A binder at this site must cover oily leucine, isoleucine and phenylalanine side chains while accommodating the polar and charged groups beside them. The target is phosphoribosylglycinamide formyltransferase from Campylobacterales, possibly just one domain, and the binder is a nanobody. All structures and binding changes here are computed predictions, not measurements.

Target: MVVKKLAVLFSGSGSNLEAILQKLHGKVFGETKIEVVLTLSNKADAGGIAKAAKFGLQSVILNHKDFASREEFDAALVREIEKSGAELTVLAGFMRILTPVFTSRVRAINLHPSLLPLFKGAHA

Starting nanobody: EVQLVESGGGLVQTGDSLRLSCAASGSLSDFLAAAWFRQAPGKQRELVARVIIDGTTNYADFAKVRFTISRDTAKQTVYLQMSSLRPEDTAVYYCAVKGLVNEYWGQGTQVTVSS

The predicted pose of the binder on its target:
């Protein structure tokens, strides 16, 4: 049994976060158990915070406005993700443009890929 | 392990409808997203439509009115319903599925729309 640890980042209502928690969190697929170990929002009023709480997850809140730069905010994101032990980060309505401080250090999937491609093989 | 197989393509006339199907073999219950792409000769592969885990869909501008993506999770199948087909829709259509670990692509199915 291998545990795959996820972080989920969101900014709003958390419909994708809720779907991930309902369909994936705590579930076993083959020899792999999926475990969400971090939920994180850049907005203290995001509806997804309450959705995560229903699954016993208290969200970390990092308000990007408390940081002097995008890079400083992204460094704080990386620190929280590393502290959580997450191996993969899911951007689930996370509405921040991420810098190389984040993208060079964190393996992430963006469910709303207006800024990052969801399917890497699409550009051949 | 997991293979995606497209079907439903073929030669049709302008104005016709087609339904493309993409069936997954093996277990695929960790879906994050599914999509249809197309590639015409000499062009880059382009998104047609996608659906993500909460049911939200997105469509390319050319597809917004005429095409519908859907997913049957129990059958592990993704559909693209195409209506009012035009010669410029002629392309190989590929389905793709994004899981937590892996990204899967089908081999493609040809759609040819004659005038």
């Amino acid at each position: 049994m291998v545990v795959k640890k996820l972080a989920v980042l969101f900014s709003g209502s958390g419909s994708n976060l809720e779907a991930i928690l309902q369909k994936l969190h705590g579930k076993v697929f083959g020899e792999t158990k999926i475990e969400v170990v971090l939920t994180l929002s850049n907005k203290a009023d995001a509806g997804g915070i309450a959705k995560a709480a229903k699954f016993g997850l208290q969200s970390v809140i990092l308000n990007h406005k408390d940081f002097a730069s995008r890079e400083e905010f992204d460094a704080a994101l990386v620190r929280e993700i590393e502290k959580s032990g997450a191996e993969l980060t899911v951007l689930a309505g996370f509405m921040r443009i991420l810098t190389p401080v984040f993208t060079s250090r964190v393996r992430a999937i963006n469910l709303h890929p207006s800024l990052l491609p969801l399917f890497k093989g699409a550009h051949a | 392990e997991v293979q995606l197989v497209e079907s439903g393509g073929g030669l049709v006339q302008t104005g016709d409808s087609l339904r493309l199907s993409c069936a997954a073999s093996g277990s695929l219950s960790d879906f994050l997203a599914a999509a249809w792409f197309r590639q015409a000769p000499g062009k880059q592969r382009e998104l047609v439509a996608r659906v993500i885990i909460d049911g939200t869909t997105n469509y390319a501008d050319f597809a917004k009115v005429r095409f519908t993506i859907s997913r049957d999770t129990a059958k592990q199948t993704v559909y693209l319903q195409m209506s009012s087909l035009r010669p410029e829709d002629t392309a190989v259509y590929y389905c793709a599925v994004k899981g937590l670990v892996n990204e899967y692509w089908g081999q493609g199915t040809q759609v040819t729309v004659s005038s």

Numbering is sequential along each chain, without an antibody scheme. Each round alters the running best, initially the starting nanobody.

## Round 1

Problem: In CDR3, Lys98 contacts target Ile109 and Phe119 and hydrogen-bonds to target Leu118's backbone; Val101 grazes target Lys4 and Arg107. Is K98R/V101P a predicted upgrade for binding?

Solution: No, it's a predicted downgrade. Arg98 trades lysine's partners for target Leu111 and Leu115, Pro101 meets target Leu88 and Arg107, and binder Leu100 loses some packing. Either substitution could be responsible.

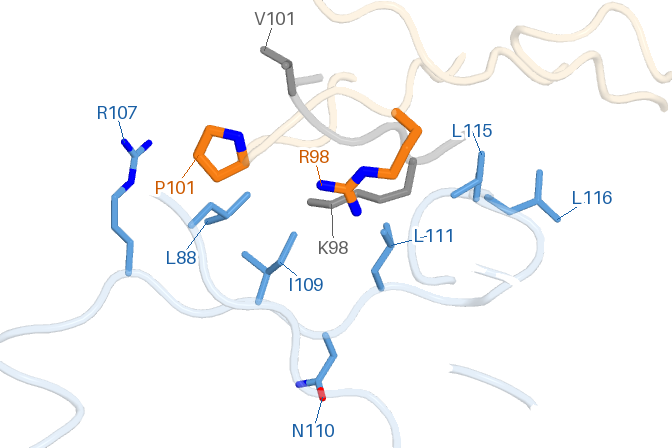
K98R/V101P near target Leu88, Arg107, Leu111 and Leu115, with old side chains gray, new ones orange and target residues blue. The close-ups each come from a single predicted structure, whose polar contacts are dashed; the text follows the consensus of the predictions, so the two can differ.

## Round 2

Problem: CDR2's Ile53 rests on target Ala19, Ile20, Lys23 and Leu24; CDR3's Val97 brushes target Phe119. Tell me if I53V/V97I compromises predicted binding.

Solution: Yes, severely, and no reliable pose emerges. Valine may be too short for that helical patch, though the paired change clouds this.

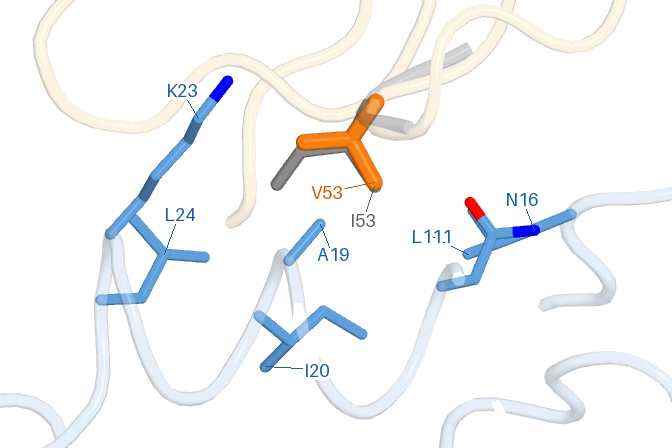
I53V beside target Ala19, Ile20, Lys23 and Leu24.

## Round 3

Problem: CDR2's Ile52 grazes target Asn16 and Leu111, while Ile53 covers the helical patch. Is the I52L/I53L variant worth pursuing for binding?

Solution: No, it is predicted to bind far worse, without a trustworthy pose. Leucine keeps isoleucine's size but moves its branch, so shape may matter at either position.

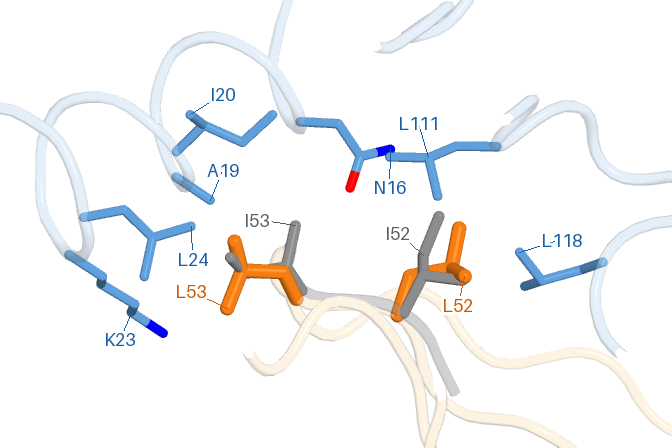
I52L/I53L near target Asn16, Ile20, Leu24 and Leu111.

## Round 4

Problem: CDR1's Ser29 lies against target Phe29. Is S29A a predicted upgrade?

Solution: No, it's a sideways move. Alanine keeps the contact, suggesting the hydroxyl contributes little.

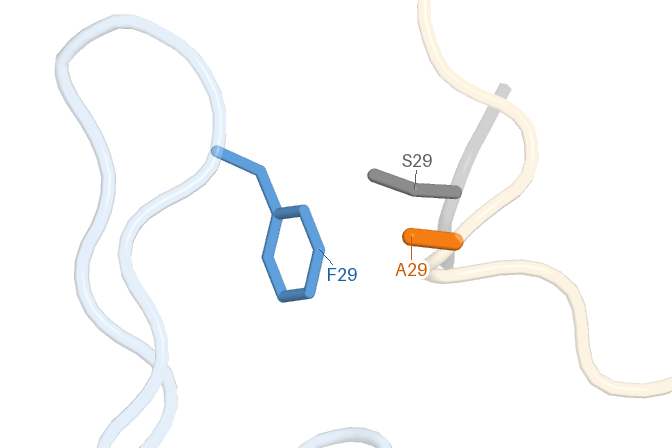
S29A beside target Phe29.

## Round 5

Problem: CDR1's Asp30 skims target Leu24 and Phe29. Does D30G compromise predicted binding?

Solution: It doesn't; it strengthens it, and D30G enters the running best. Glycine makes no new contacts. Removing a charge beside oily residues, or freeing the backbone, may explain the gain.

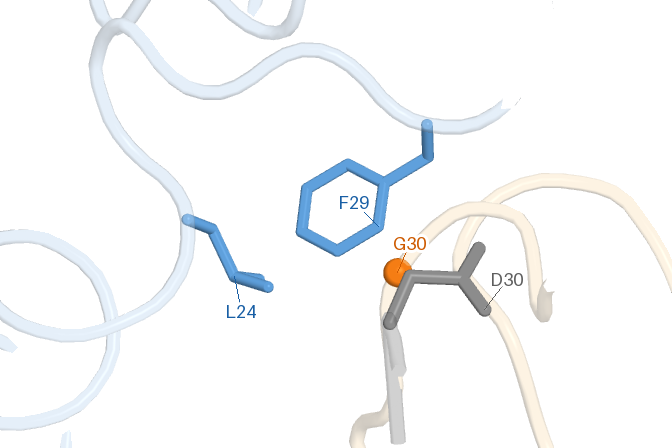
D30G near target Leu24 and Phe29.

## Round 6

Problem: CDR1's Ser27 brushes target Phe29 and Gly30; CDR2's Asp54 hydrogen-bonds to target Ser15 and Asn16. Is S27N/D54H worth pursuing?

Solution: No, predicted binding is far worse. Asn27 remains peripheral, while His54 keeps the backbone hydrogen bond but loses both side-chain ones. The missing carboxylate is the likelier cause.

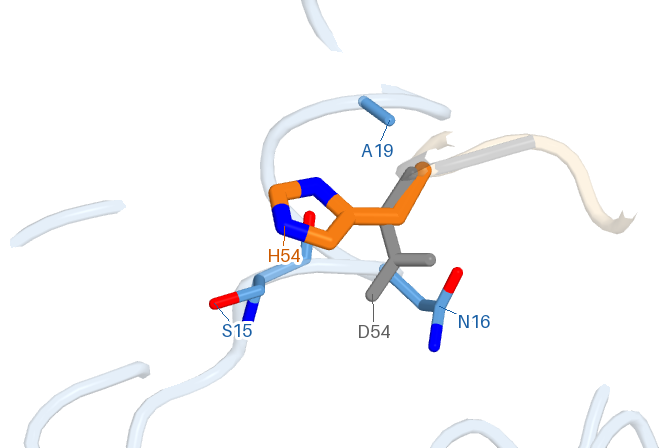
D54H beside target Ser15 and Asn16.

## Round 7

Problem: In CDR3, Val97 lightly touches target Phe119, and Val101 target Lys4. Is V97I/V101Q an upgrade over the running best?

Solution: No, predicted binding holds level. Gln101 settles against target Lys4 to no evident benefit, and Ile97 stays marginal. Its tolerance here points toward I53V as round 2's trouble.

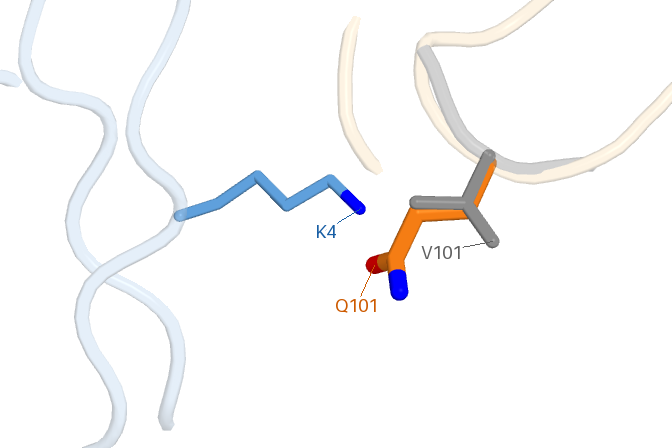
V101Q beside target Lys4.

## Round 8

Problem: CDR1's Ala34 skims target Phe119; Lys98 lies against target Ile109 and Phe119. Tell me if A34M/K98N compromises predicted binding.

Solution: Yes, it does. Met34 adds no packing, and Asn98 hydrogen-bonds to target Leu118's backbone but leaves target Ile109. Lysine's reach or charge may be missed, though methionine could also contribute.

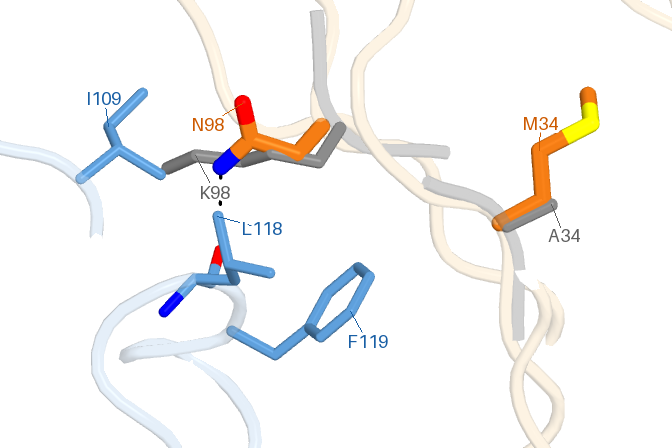
A34M/K98N near target Ile109, Leu118 and Phe119.

## Round 9

Problem: CDR3's Leu100 nestles among target Leu6, Leu24, Ile34 and Leu88. Is L100Y worth pursuing?

Solution: No, it is predicted to bind worse. Tyrosine reaches target Lys4 and hydrogen-bonds to target Lys5's backbone, but loses target Leu24. Its large, polar-tipped ring probably suits this aliphatic pocket poorly.

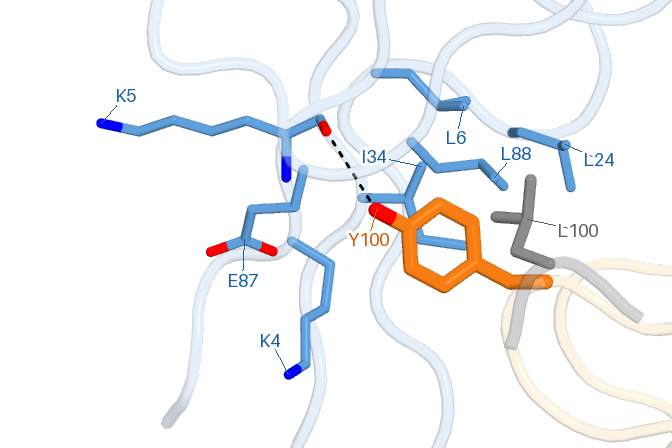
L100Y among target Lys4, Lys5, Leu6, Leu24, Ile34 and Leu88.

## Round 10

Problem: Ile52 grazes target Asn16, Leu111, His112 and Leu118, while Leu100 occupies the aliphatic pocket. Is I52L/L100I a predicted upgrade?

Solution: Yes, and both substitutions are carried forward. Ile100 keeps its pocket partners except target Leu88, Leu52 makes only light contact, and binder Leu32 gains target Ile20. The loops may seat better, but neither substitution alone earns the credit. I53L now looks the likelier culprit in round 3.

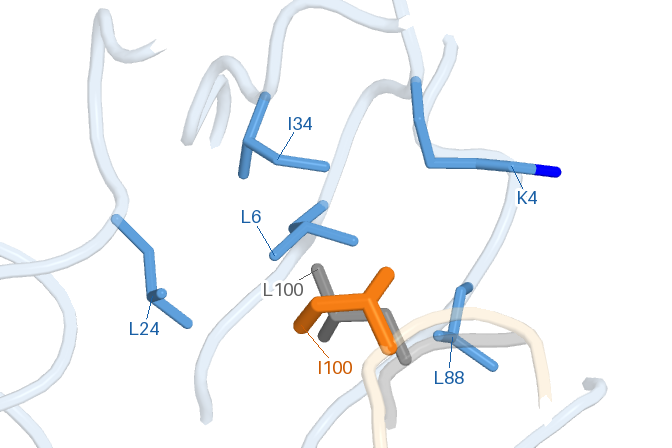
L100I among target Leu6, Leu24, Ile34 and Leu88.

## Round 11

Problem: Binder Gly30 sits just within reach of target Leu24 and Phe29. Does G30F compromise predicted binding?

Solution: Yes, even though phenylalanine presses against both. Since glycine also beats aspartate, this position probably favors smallness or backbone freedom over added contact.

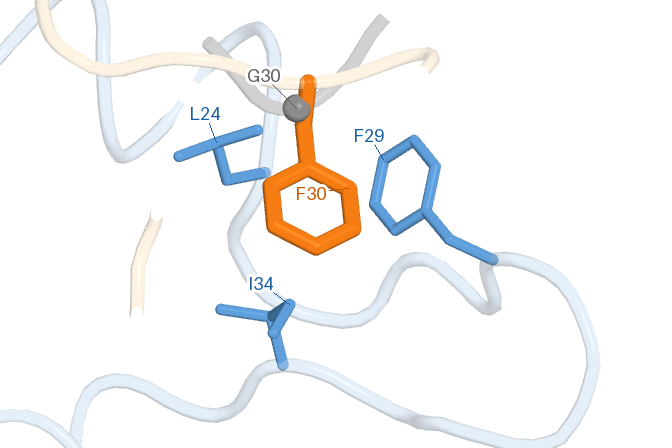
G30F against target Leu24 and Phe29.

## Round 12

Problem: In CDR1, Gly30 skims target Leu24 and Phe29, and Ala34 target Phe119. Is G30E/A34I worth pursuing?

Solution: No, predicted binding falls sharply. Neither new residue holds a stable contact, and binder Trp105 leaves target Gly121 and Ala122. Renewed charge at 30 or bulk at 34 could disturb the fit.

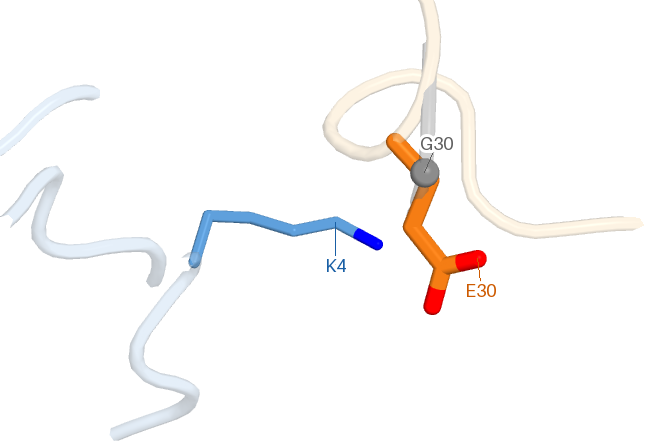
G30E near target Lys4, with the old binder laid onto the new pose.

## Round 13

Problem: Binder Ser29 rests against target Phe29. Is S29D a predicted upgrade?

Solution: No, it's a sideways move. Aspartate only brushes the ring, so, as alanine suggested, this position seems to carry little weight.

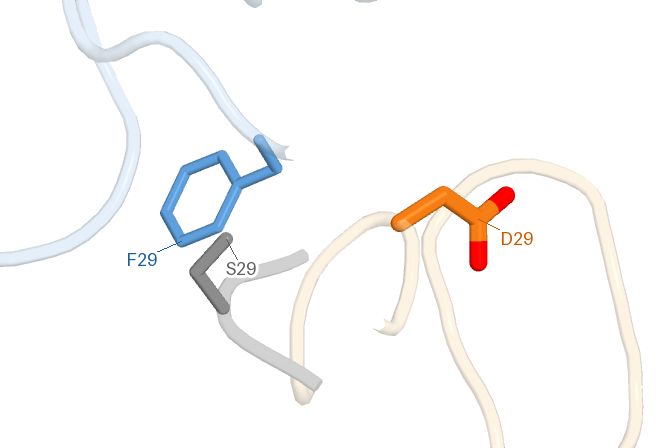
S29D near target Phe29, with the old binder laid onto the new pose.

## Round 14

Problem: In CDR3, Ile100 contacts target Leu6, Leu24 and Ile34; Glu103 touches target Phe119 and hydrogen-bonds to the backbone of target Lys120 and Gly121. Tell me if I100V/E103D compromises predicted binding.

Solution: It doesn't; it strengthens it, and both join the running best. Val100 keeps target Leu6 and Ile34, while Asp103 has no lasting contact. Binder Arg45 gains target His123, and binder Val101 gains target Thr32. Shorter side chains may let the nanobody resettle, but their separate effects are unknown.

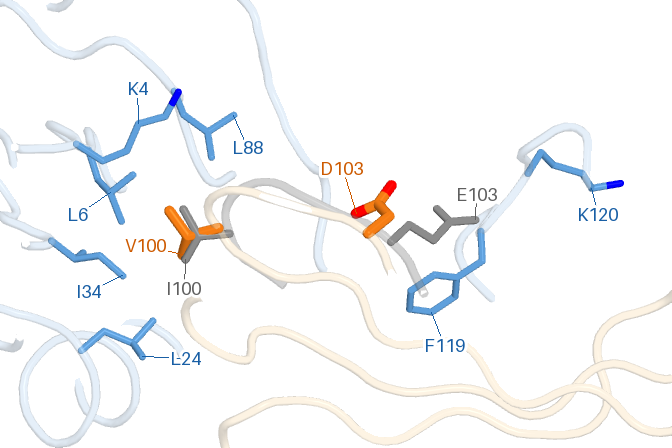
I100V/E103D near target Leu6, Ile34, Phe119 and Lys120.

## Round 15

Problem: Ser29 grazes target Phe29 and Ile34; Ile53 covers the helical patch and target Asn16, its backbone hydrogen-bonding to target Lys23. Is S29P/I53L worth pursuing?

Solution: No, it is predicted to bind far worse. Leu53 loses both target Asn16 and the hydrogen bond, while Pro29 stays peripheral. Leucine's shape is again suspect, though proline could distort CDR1.

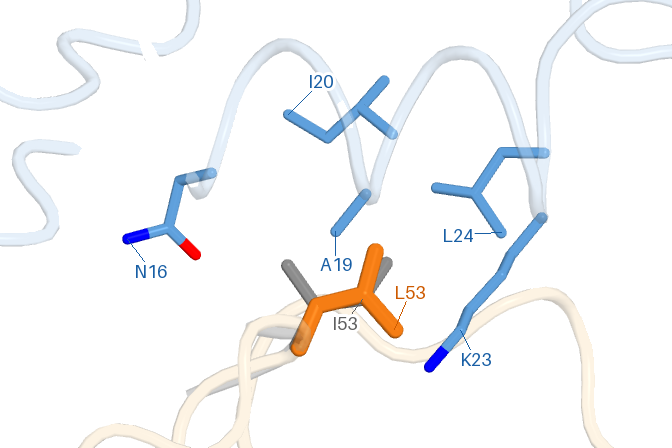
I53L against target Asn16, Ala19, Ile20, Lys23 and Leu24.

## Round 16

Problem: Binder Lys98 lies along target Ile109 and Phe119. Is K98D a predicted upgrade?

Solution: No, it's a steep downgrade. Aspartate loses target Phe119 and the pose moves. A short acid probably cannot replace lysine's slender hydrocarbon stem against these oily residues.

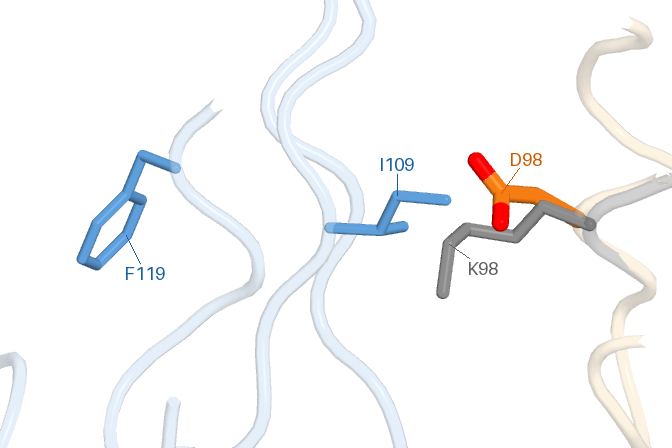
K98D beside target Ile109 and Phe119.

## Round 17

Problem: Ile53 covers the helical patch, and Asp54 hydrogen-bonds to target Ser15 and Asn16. Does I53T/D54N compromise predicted binding?

Solution: Yes, badly, leaving no dependable pose. Threonine offers less oily surface and asparagine lacks the charge; either loss might unseat CDR2.

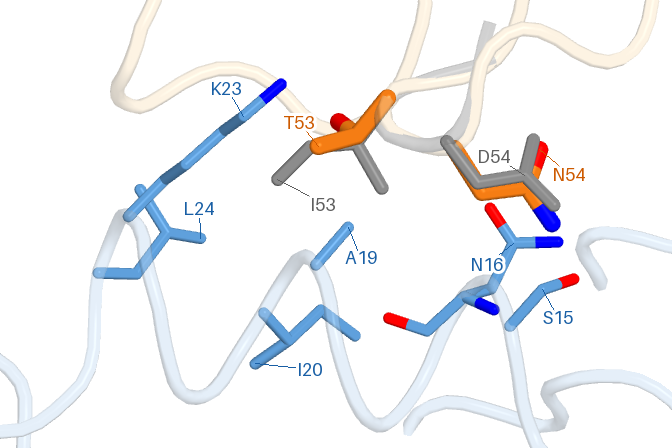
I53T/D54N near target Ser15, Asn16, Ile20 and Leu24, with the variant laid onto the earlier design's pose.

## Round 18

Problem: CDR1's Ala33 brushes target Phe119, which Lys98 contacts along with target Ile109. Is A33V/K98D worth pursuing?

Solution: No, predicted binding is far worse. Val33 meets target Phe119 and Asp98 keeps both partners, but binder Leu52 leaves target Leu111. Given round 16, the aspartate probably suffices to explain the loss.

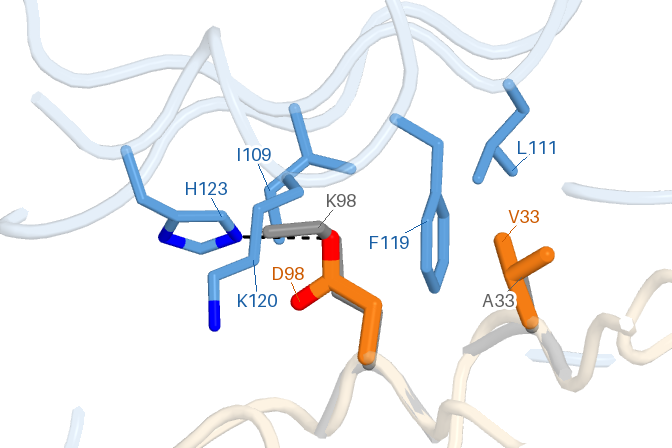
A33V/K98D near target Ile109, Leu111 and Phe119.

## Round 19

Problem: Ala34 sits near target Phe119, and Val100 contacts target Leu6 and Ile34. Is A34V/V100L a predicted upgrade?

Solution: No, it's a major downgrade with no credible pose. Earlier designs accommodate Leu100, whereas every enlargement at 34 accompanies a loss, so A34V is the stronger suspect.

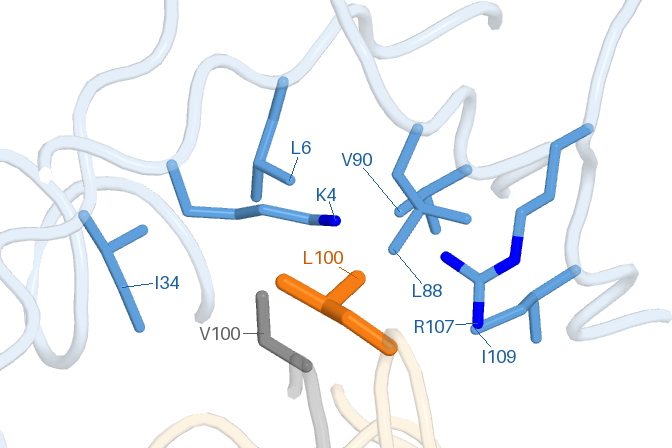
V100L near target Leu6, Ile34 and Leu88, with the variant laid onto the earlier design's pose.

## What the target wants

The overall best comes from round 14 and carries D30G/I52L/L100V/E103D. It is predicted to bind far better than the starting nanobody, with a confidently modelled interface.

Best design: EVQLVESGGGLVQTGDSLRLSCAASGSLSGFLAAAWFRQAPGKQRELVARVLIDGTTNYADFAKVRFTISRDTAKQTVYLQMSSLRPEDTAVYYCAVKGVVNDYWGQGTQVTVSS

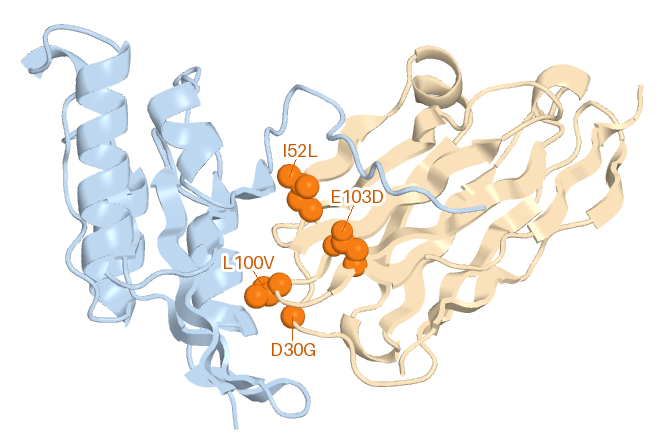
The whole final complex, with the target pale blue, the binder pale orange and side chains that differ from the start as orange spheres.

In CDR2, the predictions favor Ile53 on the target's helical patch and Asp54 hydrogen-bonding to target Ser15 and Asn16, although both are only ever replaced in paired substitutions. Binder Leu52 is compatible with target Asn16 and Leu111. In CDR3, they favor Lys98 across target Ile109 and Phe119, and a compact aliphatic residue at 100 against target Leu6 and Ile34. Binder Ala35, Phe37, Ala96 and Trp105 also surround target Phe119, though none is varied.

In CDR1, glycine is preferred at 30, while 29 accepts serine, alanine or aspartate. The predictions argue against an acid at 98, tyrosine at 100, bulk or negative charge at 30 and, less certainly, anything larger than alanine at 34. At this site, an added contact or hydrogen bond does not by itself improve predicted binding.